# Designing a minibinder against CB1 cannabinoid receptor-interacting protein 1

The target is CB1 cannabinoid receptor-interacting protein 1 from Caenogastropoda.

Target sequence: MDERLKIRVSVQQWPTKNPVYFKPDGRRFSYPDTLKLRADSAYLVQTLISPGRTLTAMQIRGQTLLLSRLKAGLRHGDSVQYSAIWTTTGYEVNKKGTRTLLPIVLELKGENIVLAMVQCKIYPGEGSGGHWQWGQPLRAIELECSAASDGSYIDVLRQSLTGRRMF

Starting binder sequence: ELTFEELIDYAYDLLRELKRMARKMRRRRRRGDRRDRRIFRFLYRELQRLISRILRQFGGSMSDDQQEAIAELIRRLRRVFREAR

Folding the sequences together gives this model.
């Protein structure tokens, strides 16, 4: 009997913590939503795992992230949260009409691997007032997973991008 | 050292074996076969490890076509899991 597991990966500009934005792209590209990122920039990546599982390693596009475990709040329904700084140094800016697929690898305790590809568009790292800030502010990349009861594997059932509430 | 293309070819070999196991498991539905399920889980995990290795080695330098190849492989892996249930 498999167990449900949720993994939420949030991404914010660092150190400002300004939102990262995304937009729907329909069926024009491989994925329906496009995350908007800037080259040569730093991002705060926070990973929330519910119910709690140990995250032993995380990579984004081949960059191994240095994880810090955050204390979980005193809540029922155990969760574990990690944070890391991720950089886009040297990323190529997307040409008009193109998208980049960004691989995310999560390794959980027991050598369980979760794989995801996130469609994004890379904007220039310099300048103000660009399209990279248009769209819906990202709450998280949501991964709904099925975990084998004996701990032998984890599979992603559904992947989506969700927006923040603007308050 | 193996190339991106050689590793992708190996990944597709593992995927073929996974598909064969998924079909076998469906044909034996009235009799839960723990050995077949164990083999499927092992192959599934091995394929995930291989994809992770590819992404660790090439993730920062993949072309658009290579990115799409990995994305397709992940989509097929997720589909095989659903078929095996």
């Amino acid at each position: 009997m498999d167990e449900r597991l949720k993994i939420r990966v949030s991404v914010q500009q660092w150190p400002t913590k300004n939102p990262v934005y995304f937009k729907p792209d329909g069926r024009r590209f491989s994925y329906p939503d496009t995350l908007k990122l800037r080259a040569d920039s730093a991002y705060l990546v926070q990973t929330l795992i519910s119910p709690g599982r140990t995250l032993t390693a995380m990579q984004i596009r081949g960059q191994t992230l240095l994880l810090s475990r955050l204390k979980a709040g005193l809540r029922h329904g155990d969760s574990v949260q990690y944070s890391a700084i991720w950089t886009t140094t040297g990323y190529e800016v997307n040409k008009k009409g193109t998208r980049t697929l960004l691989p995310i690898v999560l390794e959980l305790k027991g050598e369980n691997i979760v794989l995801a590809m996130v469609q994004c568009k890379i904007y220039p790292g310099e300048g103000s007032g660009g399209h990279w800030q248009w769209g819906q502010p990202l709450r998280a990349i949501e991964l709904e997973c099925s975990a084998a009861s004996d701990g032998s594997y984890i599979d992603v059932l559904r992947q989506s991008l969700t927006g923040r509430r603007m308050f | 050292e193996l190339t991106f293309e050689e590793l992708i070819d190996y990944a597709y070999d593992l995927l073929r074996e996974l598909k064969r196991m998924a079909r076998k498991m469906r044909r034996r539905r009235r009799r839960g076969d723990r050995r077949d399920r164990r083999i499927f889980r092992f192959l599934y995990r091995e394929l995930q490890r291989l994809i992770s290795r590819i992404l660790r080695q090439f993730g920062g330098s993949m072309s658009d076509d290579q990115q799409e190849a990995i994305a397709e492989l992940i989509r097929r892996l997720r589909r095989v899991f659903r078929e095996a249930r």

Every structure and change in binding described here is a computational prediction, not a laboratory measurement.

## Y44M

The Y44M variant is predicted to bind more tightly than the starting design. In the binder's second helix, Y44 packs against target Y153 and D155 and hydrogen-bonds to D155. Methionine keeps only the Y153 contact. Nearby, binder R45 gains hydrogen bonds to target N112 and the G151 backbone, while binder R41 loses its salt bridge to target D150. A slimmer, flexible side chain may let its neighbors settle more favorably. Y44M carries forward as the running best.

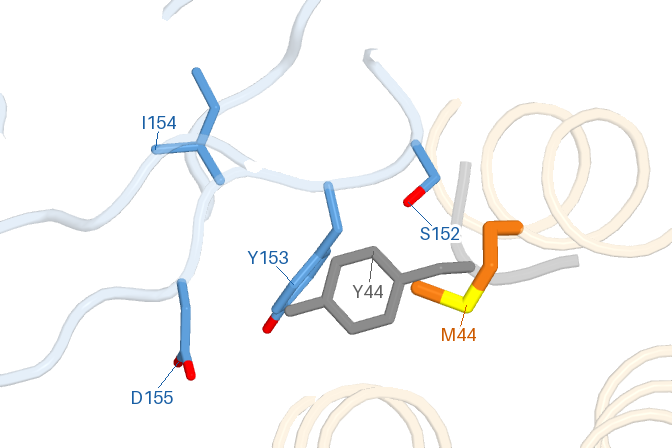
Y44M beside target S152, Y153, I154 and D155, with the old side chain gray, the new one orange and target residues blue. Here and below, any dashes link polar atoms that lie close in one sampled model; the text counts only contacts that most of the models share.

## M44L+Q48A

M44L+Q48A leaves the binder's predicted hold looser than that of the running best. Leucine still packs on target Y153. One helical turn along, Q48 loses its Y153 contact and its hydrogen bond to the target's S152 backbone, and alanine touches I113 instead. Binder R45 also loses hydrogen bonds. The thinner polar network is a plausible cause, although the two substitutions cannot be separated.

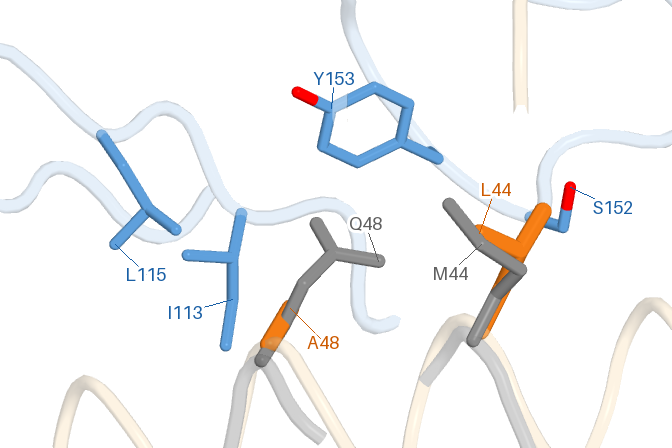
M44L and Q48A with target I113, L115, S152 and Y153.

## R82G

R82G is likely a setback for predicted binding. R82, in the binder's third helix, forms a salt bridge with target D155, whereas glycine makes no lasting contact. Binder L77 and R78 also come away from target Y153. The lost charge pair may be responsible, as may glycine's tendency to destabilize helices.

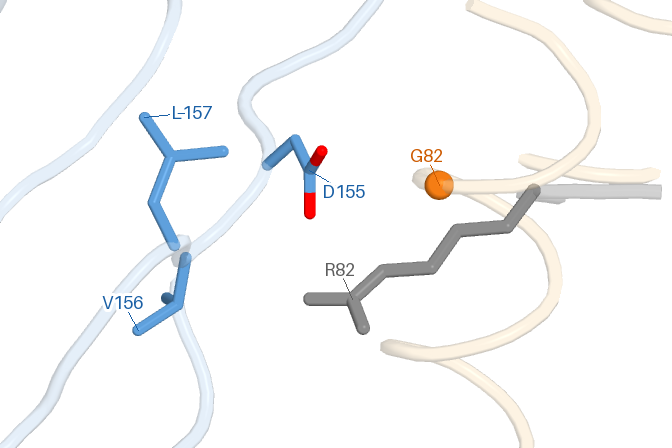
R82G near target D155, V156 and L157.

## Q48G+Q67K

Bearing Q48G+Q67K, the binder is predicted to bind far less strongly. In the running best, Q48 hydrogen-bonds to the backbone of target S152, and Q67, in the third helix, to that of L101. The variant cannot be placed reliably on the target, so its contacts are unknown. Altering two widely spaced anchors at once may be too disruptive.

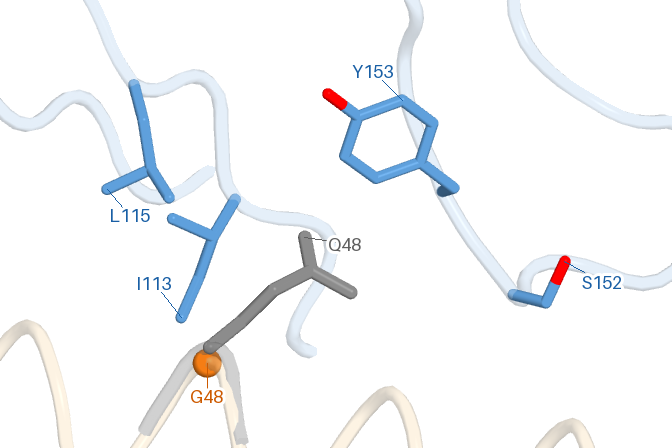
Q48G with target I113, L115, S152 and Y153, the variant overlaid on the earlier design's pose.

## F81H

Against the target, F81H is predicted to perform on par with the running best. Near the end of the binder's third helix, F81 packs on target A148 and Y153. Histidine keeps Y153 and trades A148 for D155. This site apparently accepts a smaller, more polar ring, but the running best retains phenylalanine.

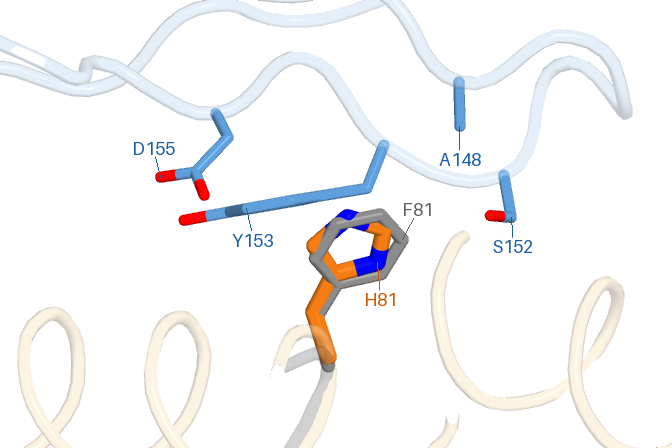
F81H with target A148, S152, Y153 and D155.

## L55W+G60S

With L55W+G60S in place, predicted binding falls sharply. L55, in the binder's second helix, rests on target P103, and tryptophan extends that contact to V105, L115 and M117. In the following loop, serine preserves G60's backbone hydrogen bond to target R61. Binder S52, however, loses its backbone hydrogen bond to target Q59. The bulky ring may unsettle the fit, or the loop may suffer without glycine. Touching more residues does not guarantee a better interface.

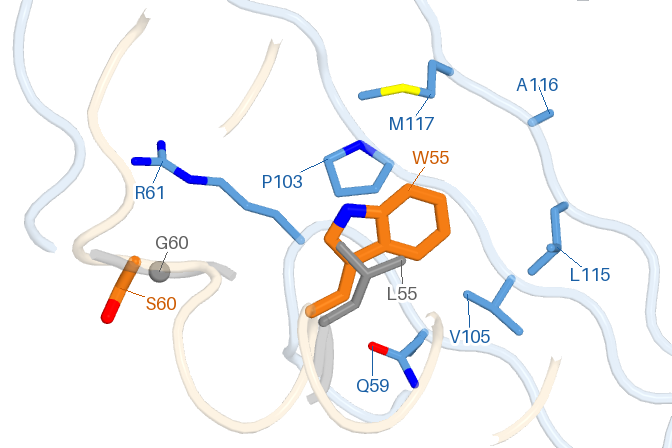
L55W and G60S among target Q59, R61, P103, V105, L115, A116 and M117.

## R41K

The R41K variant is expected to bind about as tightly as the running best. In the binder's second helix, R41 lies against target D150 and S152. Lysine keeps the S152 contact and hydrogen-bonds to the D150 backbone. Either long, positive side chain seems to suit this acidic loop, and arginine stays.

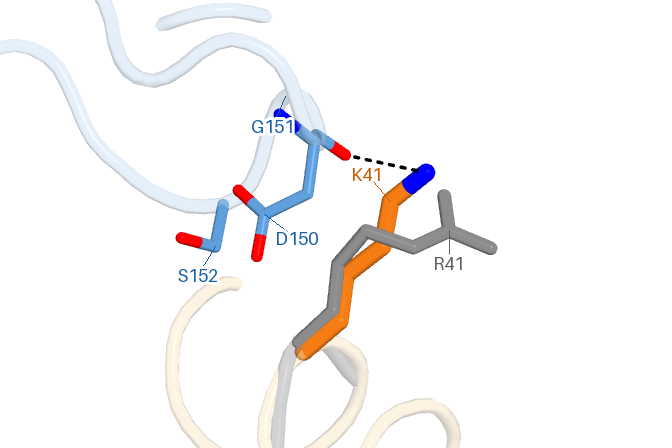
R41K beside target D150, G151 and S152.

## L55V+I74L

L55V+I74L loosens the binder's modelled hold. Valine keeps target P103 and adds V105. In the third helix, leucine keeps I74's contacts with target L115 and M117 and adds A116. Meanwhile, binder Q48 loses its links to target S152 and Y153. Both substitutions preserve hydrophobic character, so altered shape may be the problem, though the contacts do not reveal which one matters.

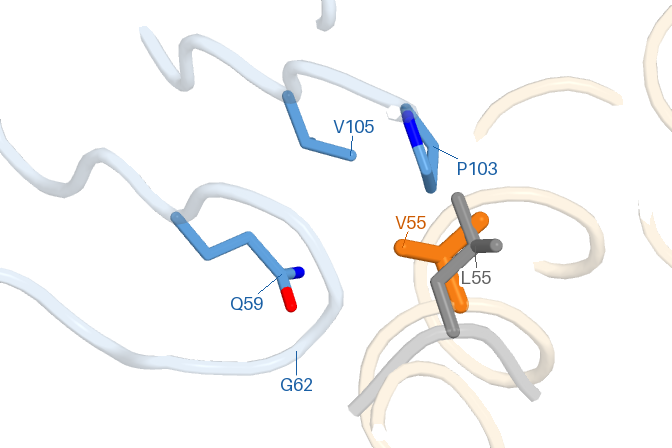
L55V with target Q59, G62, P103 and V105.

## Q48N+R49K

Q48N+R49K is likely a step backward in predicted affinity. Asparagine gives up Q48's contacts with target S152 and Y153 and only grazes I113, L115 and I154. Next door, lysine maintains R49's salt bridge to target E111 and adds packing on I113. Binder M44 and S52 also lose contacts. Because the charge pair survives, asparagine's shorter reach is the more natural suspect, but it is not tested alone.

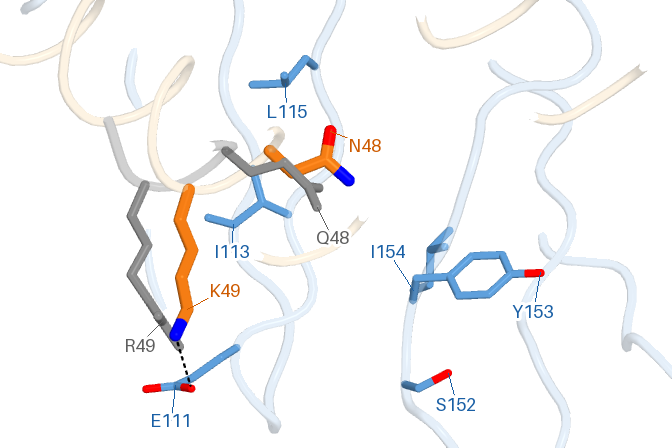
Q48N and R49K with target E111, I113, L115, S152, Y153 and I154.

## S52L+G59Y

Bearing S52L+G59Y, the binder is expected to bind much less strongly. S52, in the second helix, hydrogen-bonds to target Q59, whereas leucine packs on V105 instead. In the binder's loop, G59 makes a backbone hydrogen bond to target R61. Tyrosine loses it, lying against R61, G62 and Q63 and hydrogen-bonding to Q63. The added bulk seems a poor exchange for the close polar contacts of two small residues.

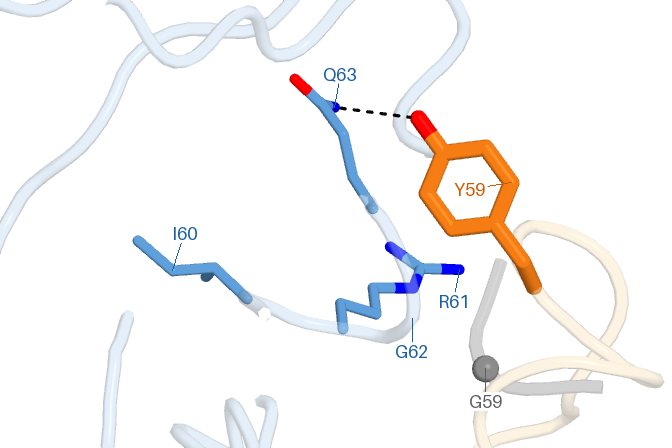
G59Y alongside target I60, R61, G62 and Q63.

## Q48Y+G59Q

Q48Y+G59Q is predicted to perform far worse than the running best. Tyrosine leaves Q48's partners, target S152 and Y153, for V105 and I113. Glutamine loses binder G59's backbone hydrogen bond and merely brushes the target's R61–Q63 stretch. The binder shifts, and its M44 separates from target Y153. Larger side chains at one or both sites may be incompatible with the earlier seating.

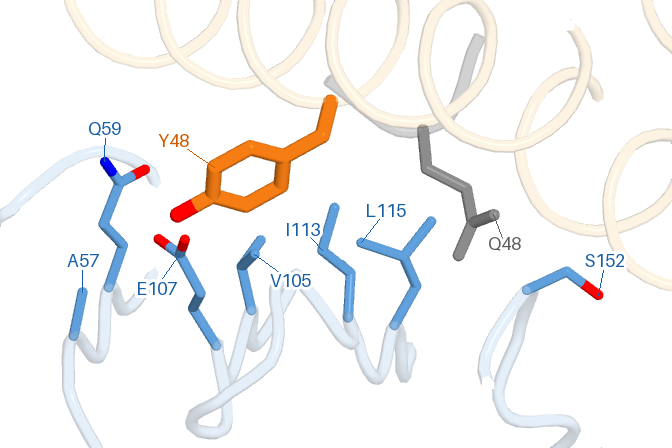
Q48Y with target A57, Q59, V105, E107, I113, L115 and S152.

## M44Q+R78F

With M44Q+R78F in place, computed binding drops steeply. M44 and R78, on the binder's second and third helices, both pack on target Y153. Glutamine instead hydrogen-bonds to D155, while phenylalanine moves onto L115, A116 and M117, and the binder changes position. Losing both contacts with the Y153 ring may cost more than the new interactions repay.

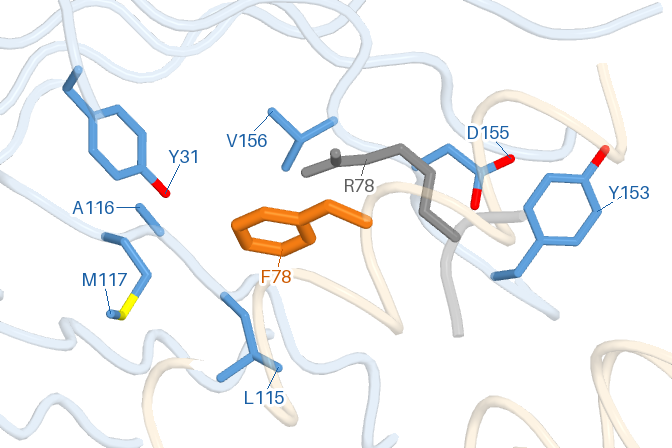
R78F with target Y31, L115, A116, M117, Y153, D155 and V156.

## L55Q+A71K

The L55Q+A71K variant is predicted to bind far less tightly than the running best. Binder L55 packs on target P103, and A71, in the third helix, on M117. Neither replacement keeps a stable contact, and the binder adopts a different pose. Burying an amide or a charge against nonpolar residues is generally costly, which probably accounts for the loss.

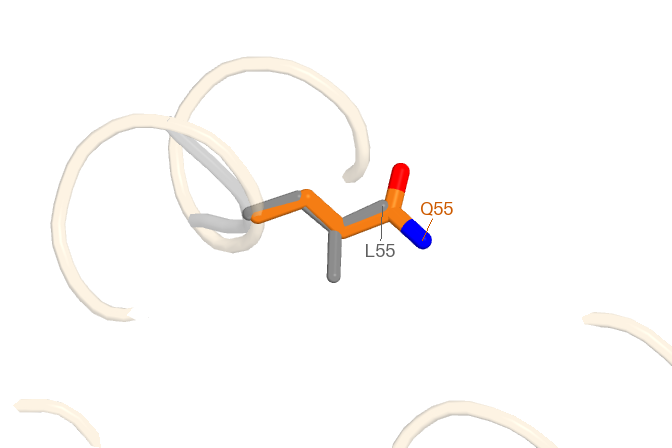
L55Q, with the earlier binder overlaid on the new pose and no target residue near enough to draw.

## F81E

F81E leaves the predicted hold about as it was. Glutamate gives up F81's contact with target A148, but packs on Y153 and D155 and hydrogen-bonds to Y153. Binder R41 regains its salt bridge to target D150. However, the new negative charge sits close to D155, and repulsion may cancel these gains. The running best is unchanged.

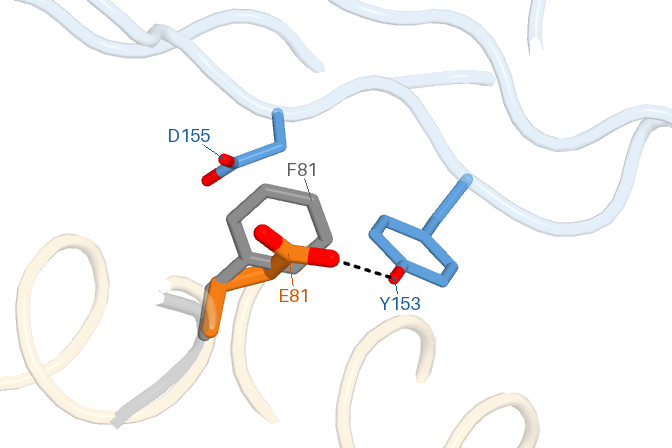
F81E beside target Y153 and D155, with the earlier binder overlaid on the new pose.

## G60A+F81N

G60A+F81N is likely an improvement in predicted binding. Alanine retains the binder loop's backbone hydrogen bond to target R61. Asparagine leaves target A148 but packs on and hydrogen-bonds to both Y153 and D155. Binder R41 regains its salt bridge to target D150, as it also does in F81E. Unlike glutamate, a neutral amide can donate a hydrogen bond to D155 without repulsion. That may explain the gain, but alanine could also contribute. Both substitutions carry forward.

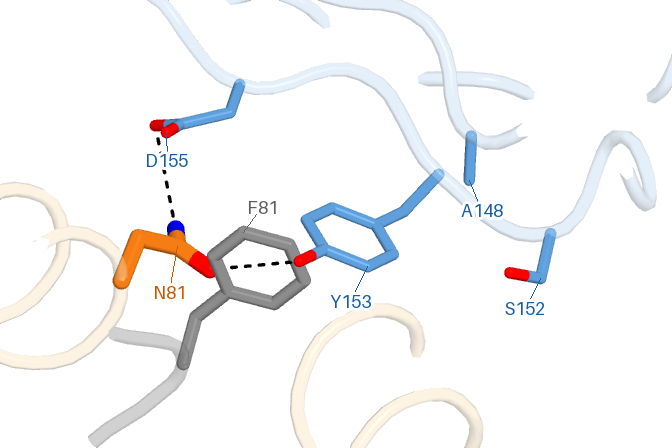
F81N with target A148, S152, Y153 and D155.

## The resulting design

The best design overall is Y44M+G60A+F81N, with a confidently modelled interface and tighter predicted binding than the start.

Final binder sequence: ELTFEELIDYAYDLLRELKRMARKMRRRRRRGDRRDRRIFRFLMRELQRLISRILRQFGASMSDDQQEAIAELIRRLRRVNREAR

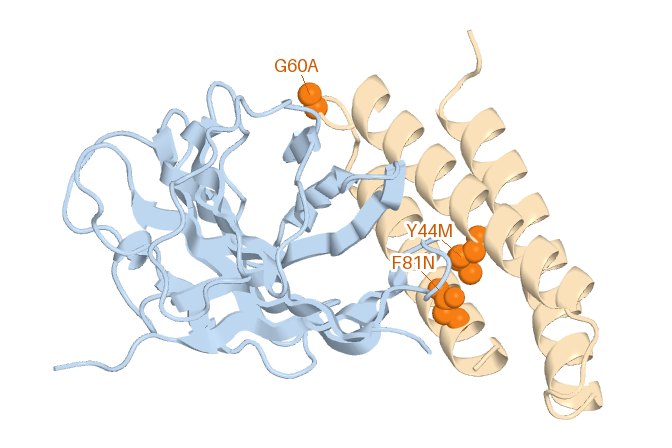
The final complex, with the target pale blue, the binder pale orange and side chains differing from the start as orange spheres.

## What the predictions favor

The predictions favor nonpolar cover for the target's P103, V105, L115 and M117, supplied by binder I51, L55, I70, A71 and I74. Around target Y153, they favor methionine at binder position 44 and glutamine at 48, with R78 reaching the target's L115 backbone and Q159. Position 81 tolerates varied side chains, and the best design has a neutral amide there.

Positive binder residues suit the acidic sites: arginine or lysine at 41 near target D150, R45 and R49 at E111, and arginine near the binder's C-terminus for D155. Small residues at binder positions 52, 59 and 60 appear to suit the target's Q59–R61 region, while Q67 anchors to its L101 backbone.

The predictions discourage removing R82, replacing Q48, enlarging S52 or G59, and reshaping the hydrophobic contacts or making them polar. Apart from the R82 result, these cautions come from paired substitutions, so they are less certain for any single position.